Side-chain substitutions in a nanobody directed at an archaeal protein

The target is the Nitrosopumilus output domain-containing protein from a Thermoprotei archaeon.

Target sequence: MSEKRELVRNFLKEVLSEVFAPSFYVVLEYHTSKMLGEDFADCLMRDPRKAYEIMTKVLNSEYTVHILDSLVSRHLESLGIDIKDSIMKLKEGDNKLIILAAEKYFKLRRRK

Starting nanobody, numbered sequentially along the chain: EVQLVESGGGLVQAGGSLRLSCVASGITELLFPMAWYRQPPGNERDWVATIVGDFVLYADSVKGRFTVSRDNAKNTLYLQMNSLEPEDTATYYCWDLLRRIWGQGTLVTVSS

Predicted starting complex, target first:
Amino acid sequence: MSEKRELVRNFLKEVLSEVFAPSFYVVLEYHTSKMLGEDFADCLMRDPRKAYEIMTKVLNSEYTVHILDSLVSRHLESLGIDIKDSIMKLKEGDNKLIILAAEKYFKLRRRK
Amino acid sequence: EVQLVESGGGLVQAGGSLRLSCVASGITELLFPMAWYRQPPGNERDWVATIVGDFVLYADSVKGRFTVSRDNAKNTLYLQMNSLEPEDTATYYCWDLLRRIWGQGTLVTVSS
Repeated sequence: MSEKRELVRNFLKEVLSEVFAPSFYVVLEYHTSKMLGEDFADCLMRDPRKAYEIMTKVLNSEYTVHILDSLVSRHLESLGIDIKDSIMKLKEGDNKLIILAAEKYFKLRRRK
Repeated sequence: EVQLVESGGGLVQAGGSLRLSCVASGITELLFPMAWYRQPPGNERDWVATIVGDFVLYADSVKGRFTVSRDNAKNTLYLQMNSLEPEDTATYYCWDLLRRIWGQGTLVTVSS
């Protein structure tokens, strides 16, 4: 349970830094803490729709969230991970793809 | 084929200002998302700023001194650099986040 949360947290820290902006996860954490008093990964695991809402508010549009999702999906594809729409599925209350993506992402790195 | 061409670099005294430009060729408009990076002599490329739609995020080292903007009529992305310091000396690159294309770079040298 807490292992999956930590995988998702570290996945987002690394991938969002790589594909979008190095400080972006810190911005998500700041806003989530101010709004809810919890960290972003906790919010995402318990209430994916709320996590999506926070991302939309921070990025100031669903269009920008969609672009971020595309960047994450392309990065995963370049690593051989065939998972798309992991961020956009949060809008539907579904965190299963982002959990799976995090699990696959760290399995690849452990095999080094 | 999309190509990115930066310009506007040069020699400037500390405290001075420069405006860099990035023009995309091979498309009808400068597409988002984009980023600015810089590579100081003998060092790795450092992230400067990311722009997606109206959302802009800056590295802490340049926040308040640098501003990213667009001119849609000219299909051009700008980096306005104010209060320049010798530590800002680097080759500056624009980066297309979706197409993963670097520009050729433009050199900025800040002298005391």

All structures and effects on binding described here are computational predictions, and none has been measured.

The L57M variant's affinity for the target is estimated to be close to that of the starting nanobody, which remains the template, the best design so far. In CDR2, L57 lies against target F24 and V27. Methionine keeps both and also reaches A21 and S23, but the wider reach brings no evident benefit.

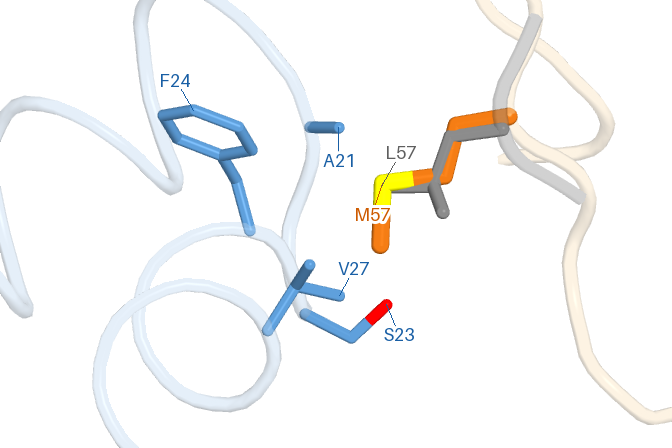
L57M near target A21, S23, F24 and V27, with the old side chain gray, the new one orange and target residues blue. Throughout, dashed lines are the polar contacts of just the one model drawn; a bond that most other predictions lack is treated as absent in the text.

Grafting F55L onto the template is predicted to loosen its grip greatly. F55, also in CDR2, rests among target F20, F24, V58 and L59, whereas the leucine variant cannot be placed on the target with confidence. Leucine is still hydrophobic, so this patch probably needs the size or flat shape of the ring.

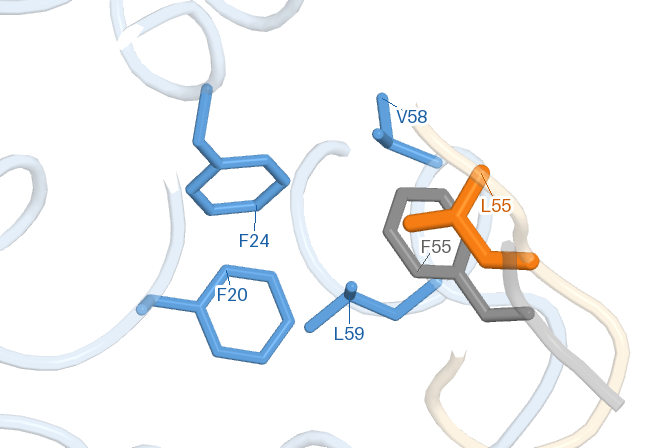
F55L near target F20, F24, V58 and L59.

Predicted binding with F32I improves. In CDR1, F32 makes no consistent contact, while isoleucine meets target Y63. The compact, branched side chain may fit beside the tyrosine more readily than a second ring does. F32I enters the template.

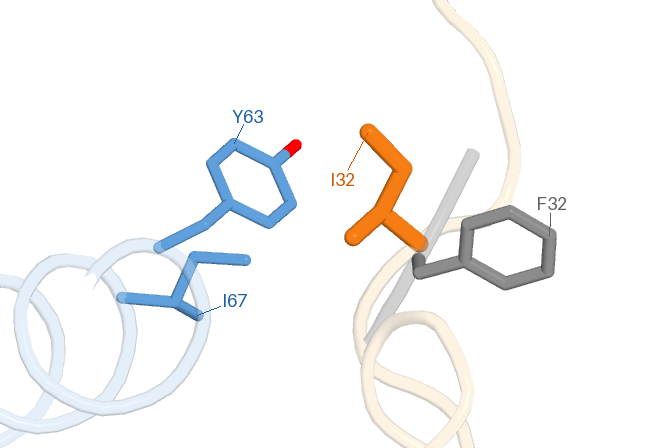
F32I near target Y63 and I67.

For the binder carrying L57M on this new template, the computed association is on par with that of the template itself. Methionine again preserves the contacts with target F24 and V27, this time adding only S23. The two similarly sized nonpolar residues appear interchangeable, and leucine stays.

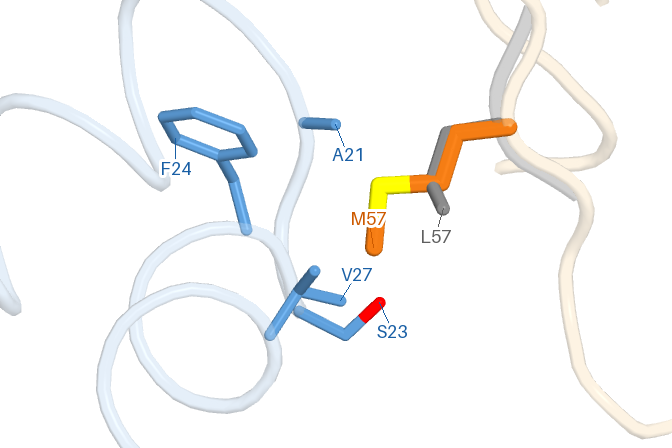
L57M near target A21, S23, F24 and V27.

When L57S is tried, modelled binding drops sharply, and no reliable complex emerges. Serine is short and polar, and presumably cannot cover target F24 and V27 as leucine and methionine do. L57 is retained.

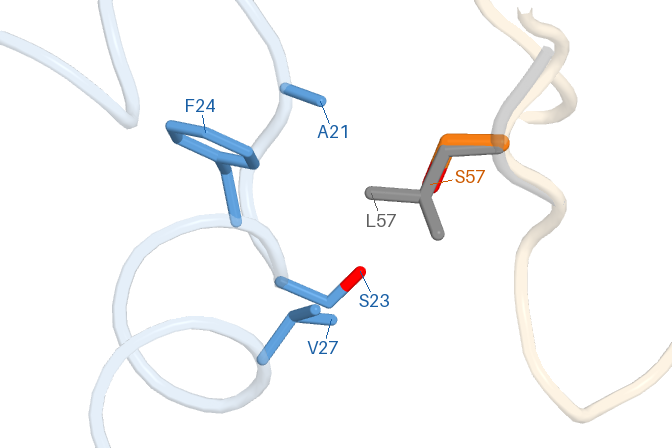
L57S laid onto the template's pose, near target A21, S23, F24 and V27.

The P33A/L98F variant's affinity is estimated to be higher than the template's. In CDR3, L98 touches target L71 and R74 and forms a backbone hydrogen bond to R74. Phenylalanine keeps these interactions and extends along the helix to I67 and S70. In CDR1, alanine only grazes target I67, which P33 had contacted, while the neighboring binder residue I32 now reaches it. Broader nonpolar coverage of the helix may explain the gain, although neither substitution can be credited alone. Both are carried forward.

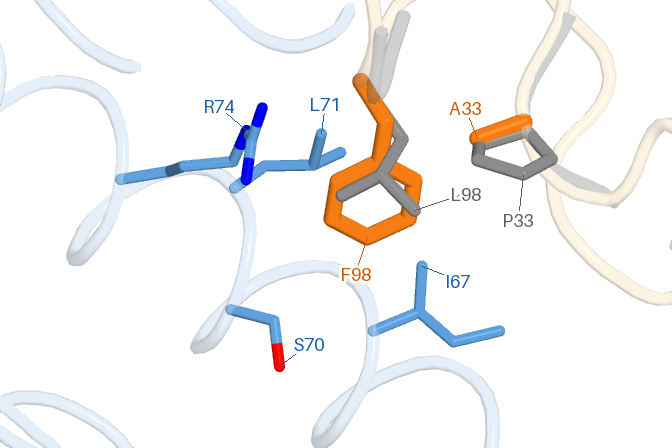
P33A/L98F near target I67, S70, L71 and R74.

Adding T50Q/F55Q to the template is expected to weaken its hold severely, and the variant has no dependable bound position. In the template, T50 of CDR2 hydrogen bonds to the backbone of target F20, and F55 covers that residue's side chain along with F24, V58 and L59. A longer residue at 50 could disturb the bond, and an amide at 55 is a poor match for the hydrophobic patch. The two effects cannot be separated, and neither substitution is kept.

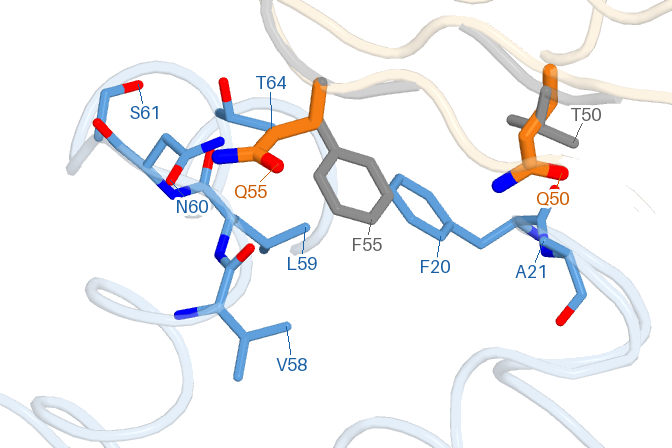
T50Q/F55Q laid onto the template's pose, near target F20, A21, V58, L59, N60, S61 and T64.

Binding with A33Y worsens greatly in the prediction, which yields no trustworthy arrangement of the two proteins. Although A33 only brushes target I67, there may be little free space around it, and a tyrosine ring would plausibly crowd the interface. Alanine stays.

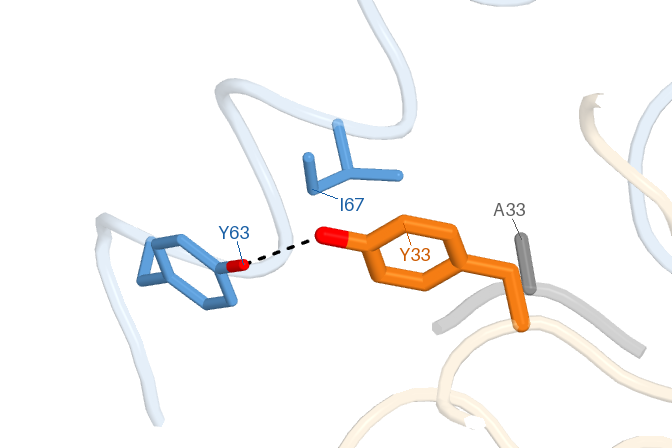
A33Y near target Y63 and I67.

For the binder carrying L97F/F98Y, association is predicted to be disfavored relative to the template. In CDR3, L97 contacts target L71, and phenylalanine adds V19 and F20. Y98 keeps the interactions of F98 and gains a hydrogen bond to target S70, while binder A33 and T50 settle against target L71 and F20, respectively. However, the salt bridge between binder R100 and target E18 disappears. That loss, or strain from the added bulk, may outweigh the new contacts, and the pair is set aside.

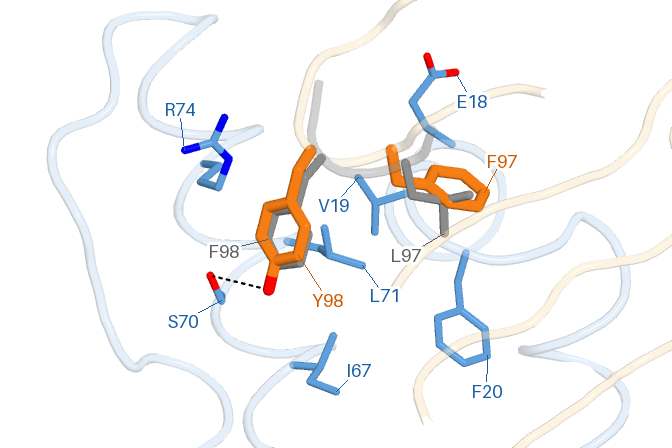
L97F/F98Y near target E18, V19, F20, I67, S70, L71 and R74.

With I32L/F55I, computed binding falls steeply. L32 keeps target Y63 but misses I67. I55 gives up target F20, F24 and V58, touching only L59 and N60. Binder L57 trades V27 for F20 and A21, and T50 also leans on F20, which suggests that CDR2 resettles without its ring. The pattern echoes F55L, though I32L may contribute, and the template is unchanged.

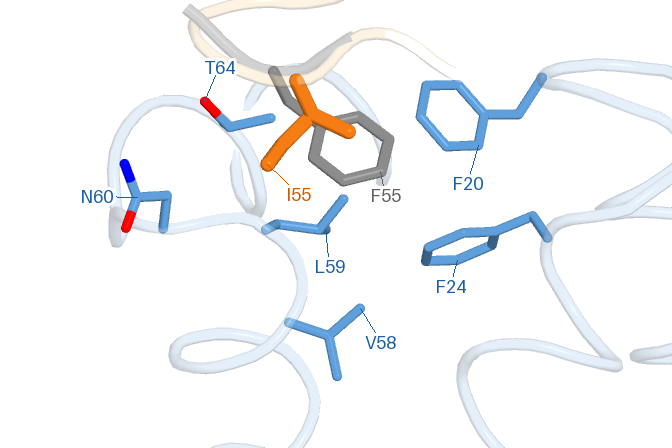
F55I near target F20, F24, V58, L59, N60 and T64.

The V56K variant's affinity is estimated to be about the same as the template's. Although position 56 lies between two CDR2 contact residues, neither valine nor lysine engages the target consistently, which probably explains why a charge is tolerated. Binder I32 loses target I67 at no apparent cost. Valine is retained.

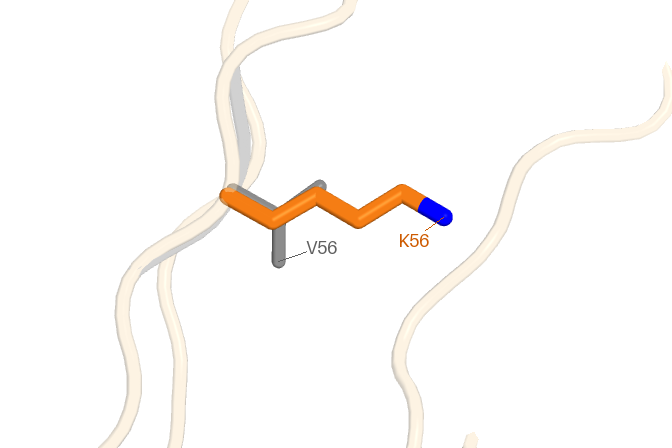
V56K, with no target residue close enough to be drawn.

Introducing M34N into the template leaves its modelled grip essentially unchanged. Neither side chain at this CDR1 position makes a lasting contact with the target, and the link between binder I32 and target I67 again lapses without evident penalty. The substitution is not adopted.

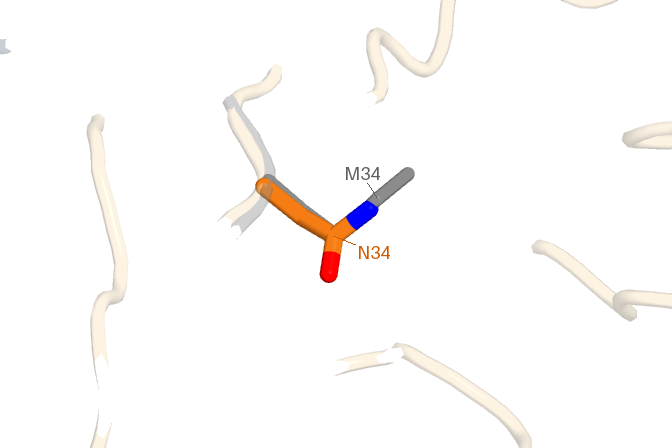
M34N, with no target residue close enough to be drawn.

Predicted binding with V52Q/F98W worsens drastically, and the bound position becomes uncertain. V52 of CDR2 normally nestles among target F20, T64 and I67, a largely nonpolar site that probably suits a longer, polar glutamine poorly. Tryptophan may also be too large for the place F98 occupies on the helix. Either could be responsible, and both are discarded.

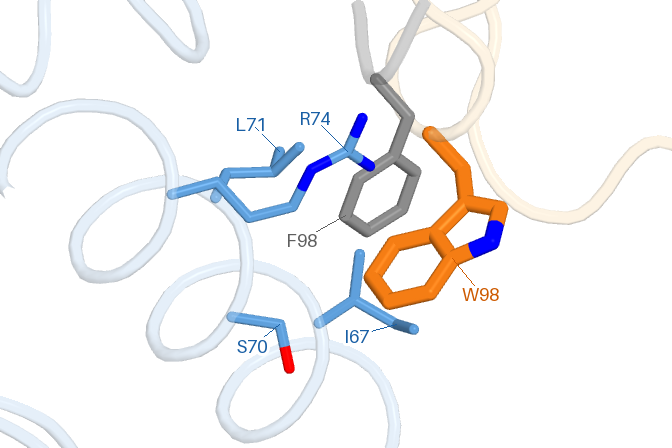
F98W near target I67, S70, L71 and R74.

For the binder carrying F55R, the computed association is strongly disfavored relative to the template. Arginine touches target L59 and hydrogen bonds to the backbone of V58, but abandons F20 and F24. Binder V52 loses T64 and L57 loses V27, while binder A33, W47 and T50 gain target L71, S23 and F20, respectively. These additions evidently do not make up for an aromatic ring seated among hydrophobic residues, and F55 stays.

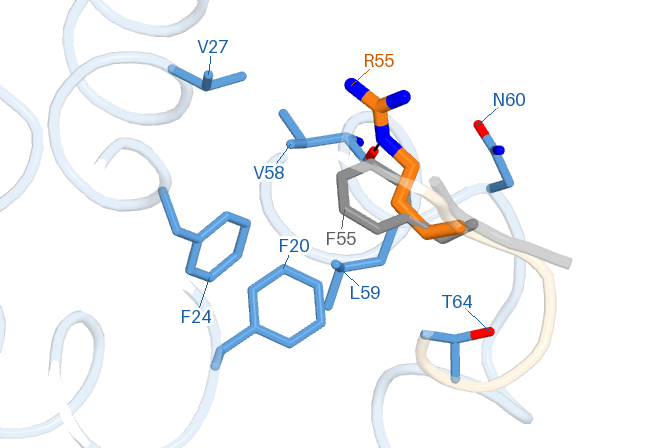
F55R near target F20, F24, V27, V58, L59, N60 and T64.

When F55Q/F98W is tried, modelled binding drops by a wide margin. Q55 retains only target L59. W98 keeps S70, L71 and the backbone bond to R74, but no longer lies against I67 or R74. Binder T50 and L57 gain contact with target F20, while L57 loses V27 and R100 loses its salt bridge to E18. Removing F55 could account for the decline, so the effect of tryptophan remains unresolved. Neither substitution is kept.

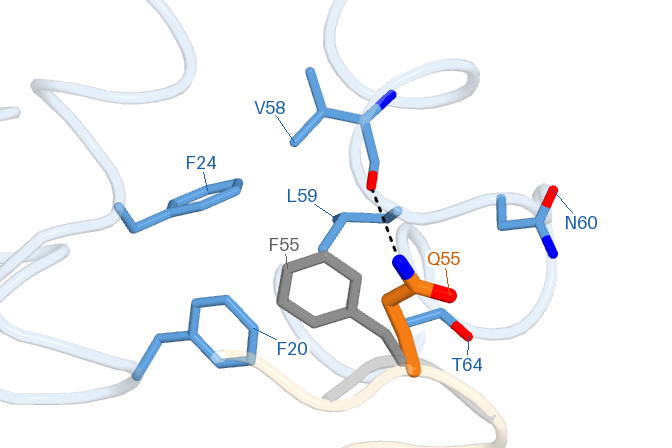
F55Q near target F20, F24, V58, L59, N60 and T64.

The A33N variant's affinity is estimated to be lower than the template's. Like alanine, asparagine only skims target I67. Binder I32 loses I67, but it also does so with V56K and M34N, so the contacts do not explain the result. A larger, polar group may simply be unwelcome in this nonpolar setting, and alanine is retained.

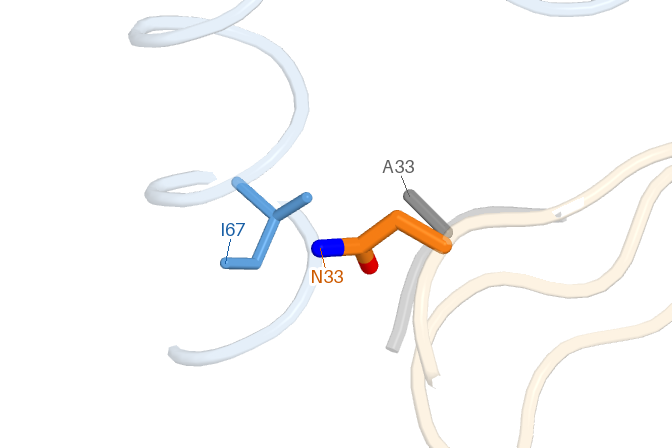
A33N near target I67.

The best design overall is F32I/P33A/L98F, which has a confidently modelled interface and is predicted to bind far better than the starting nanobody.

Final sequence: EVQLVESGGGLVQAGGSLRLSCVASGITELLIAMAWYRQPPGNERDWVATIVGDFVLYADSVKGRFTVSRDNAKNTLYLQMNSLEPEDTATYYCWDLFRRIWGQGTLVTVSS

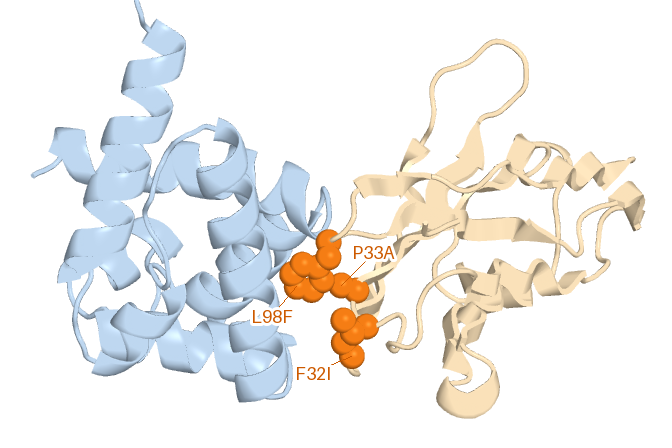
The final complex, with the target pale blue, the binder pale orange and the side chains that differ from the start as orange spheres.

The predictions favor a binder that covers this target's hydrophobic, mostly helical surface with closely fitted nonpolar side chains. The clearest preference is for phenylalanine at binder position 55, against target F20, F24, V58 and L59, since every variant that replaces it fares much worse. Position 57 takes leucine or methionine over F24 and V27, but not serine. Along the target helix from Y63 to R74, the favored combination is isoleucine at 32, a small residue at 33, leucine at 97 and phenylalanine at 98.

Binder W47 against target A21 and P22, V52 against F20, T64 and I67, the T50 hydrogen bond to the F20 backbone and the R100 salt bridge to E18 complete the interface, although none is tested in isolation. Positions 34 and 56 each tolerate the polar residue tried. The predictions argue against polar or charged side chains on the hydrophobic patch, against tyrosine or asparagine at 33, and against enlarging 97 and 98 together merely to add contacts.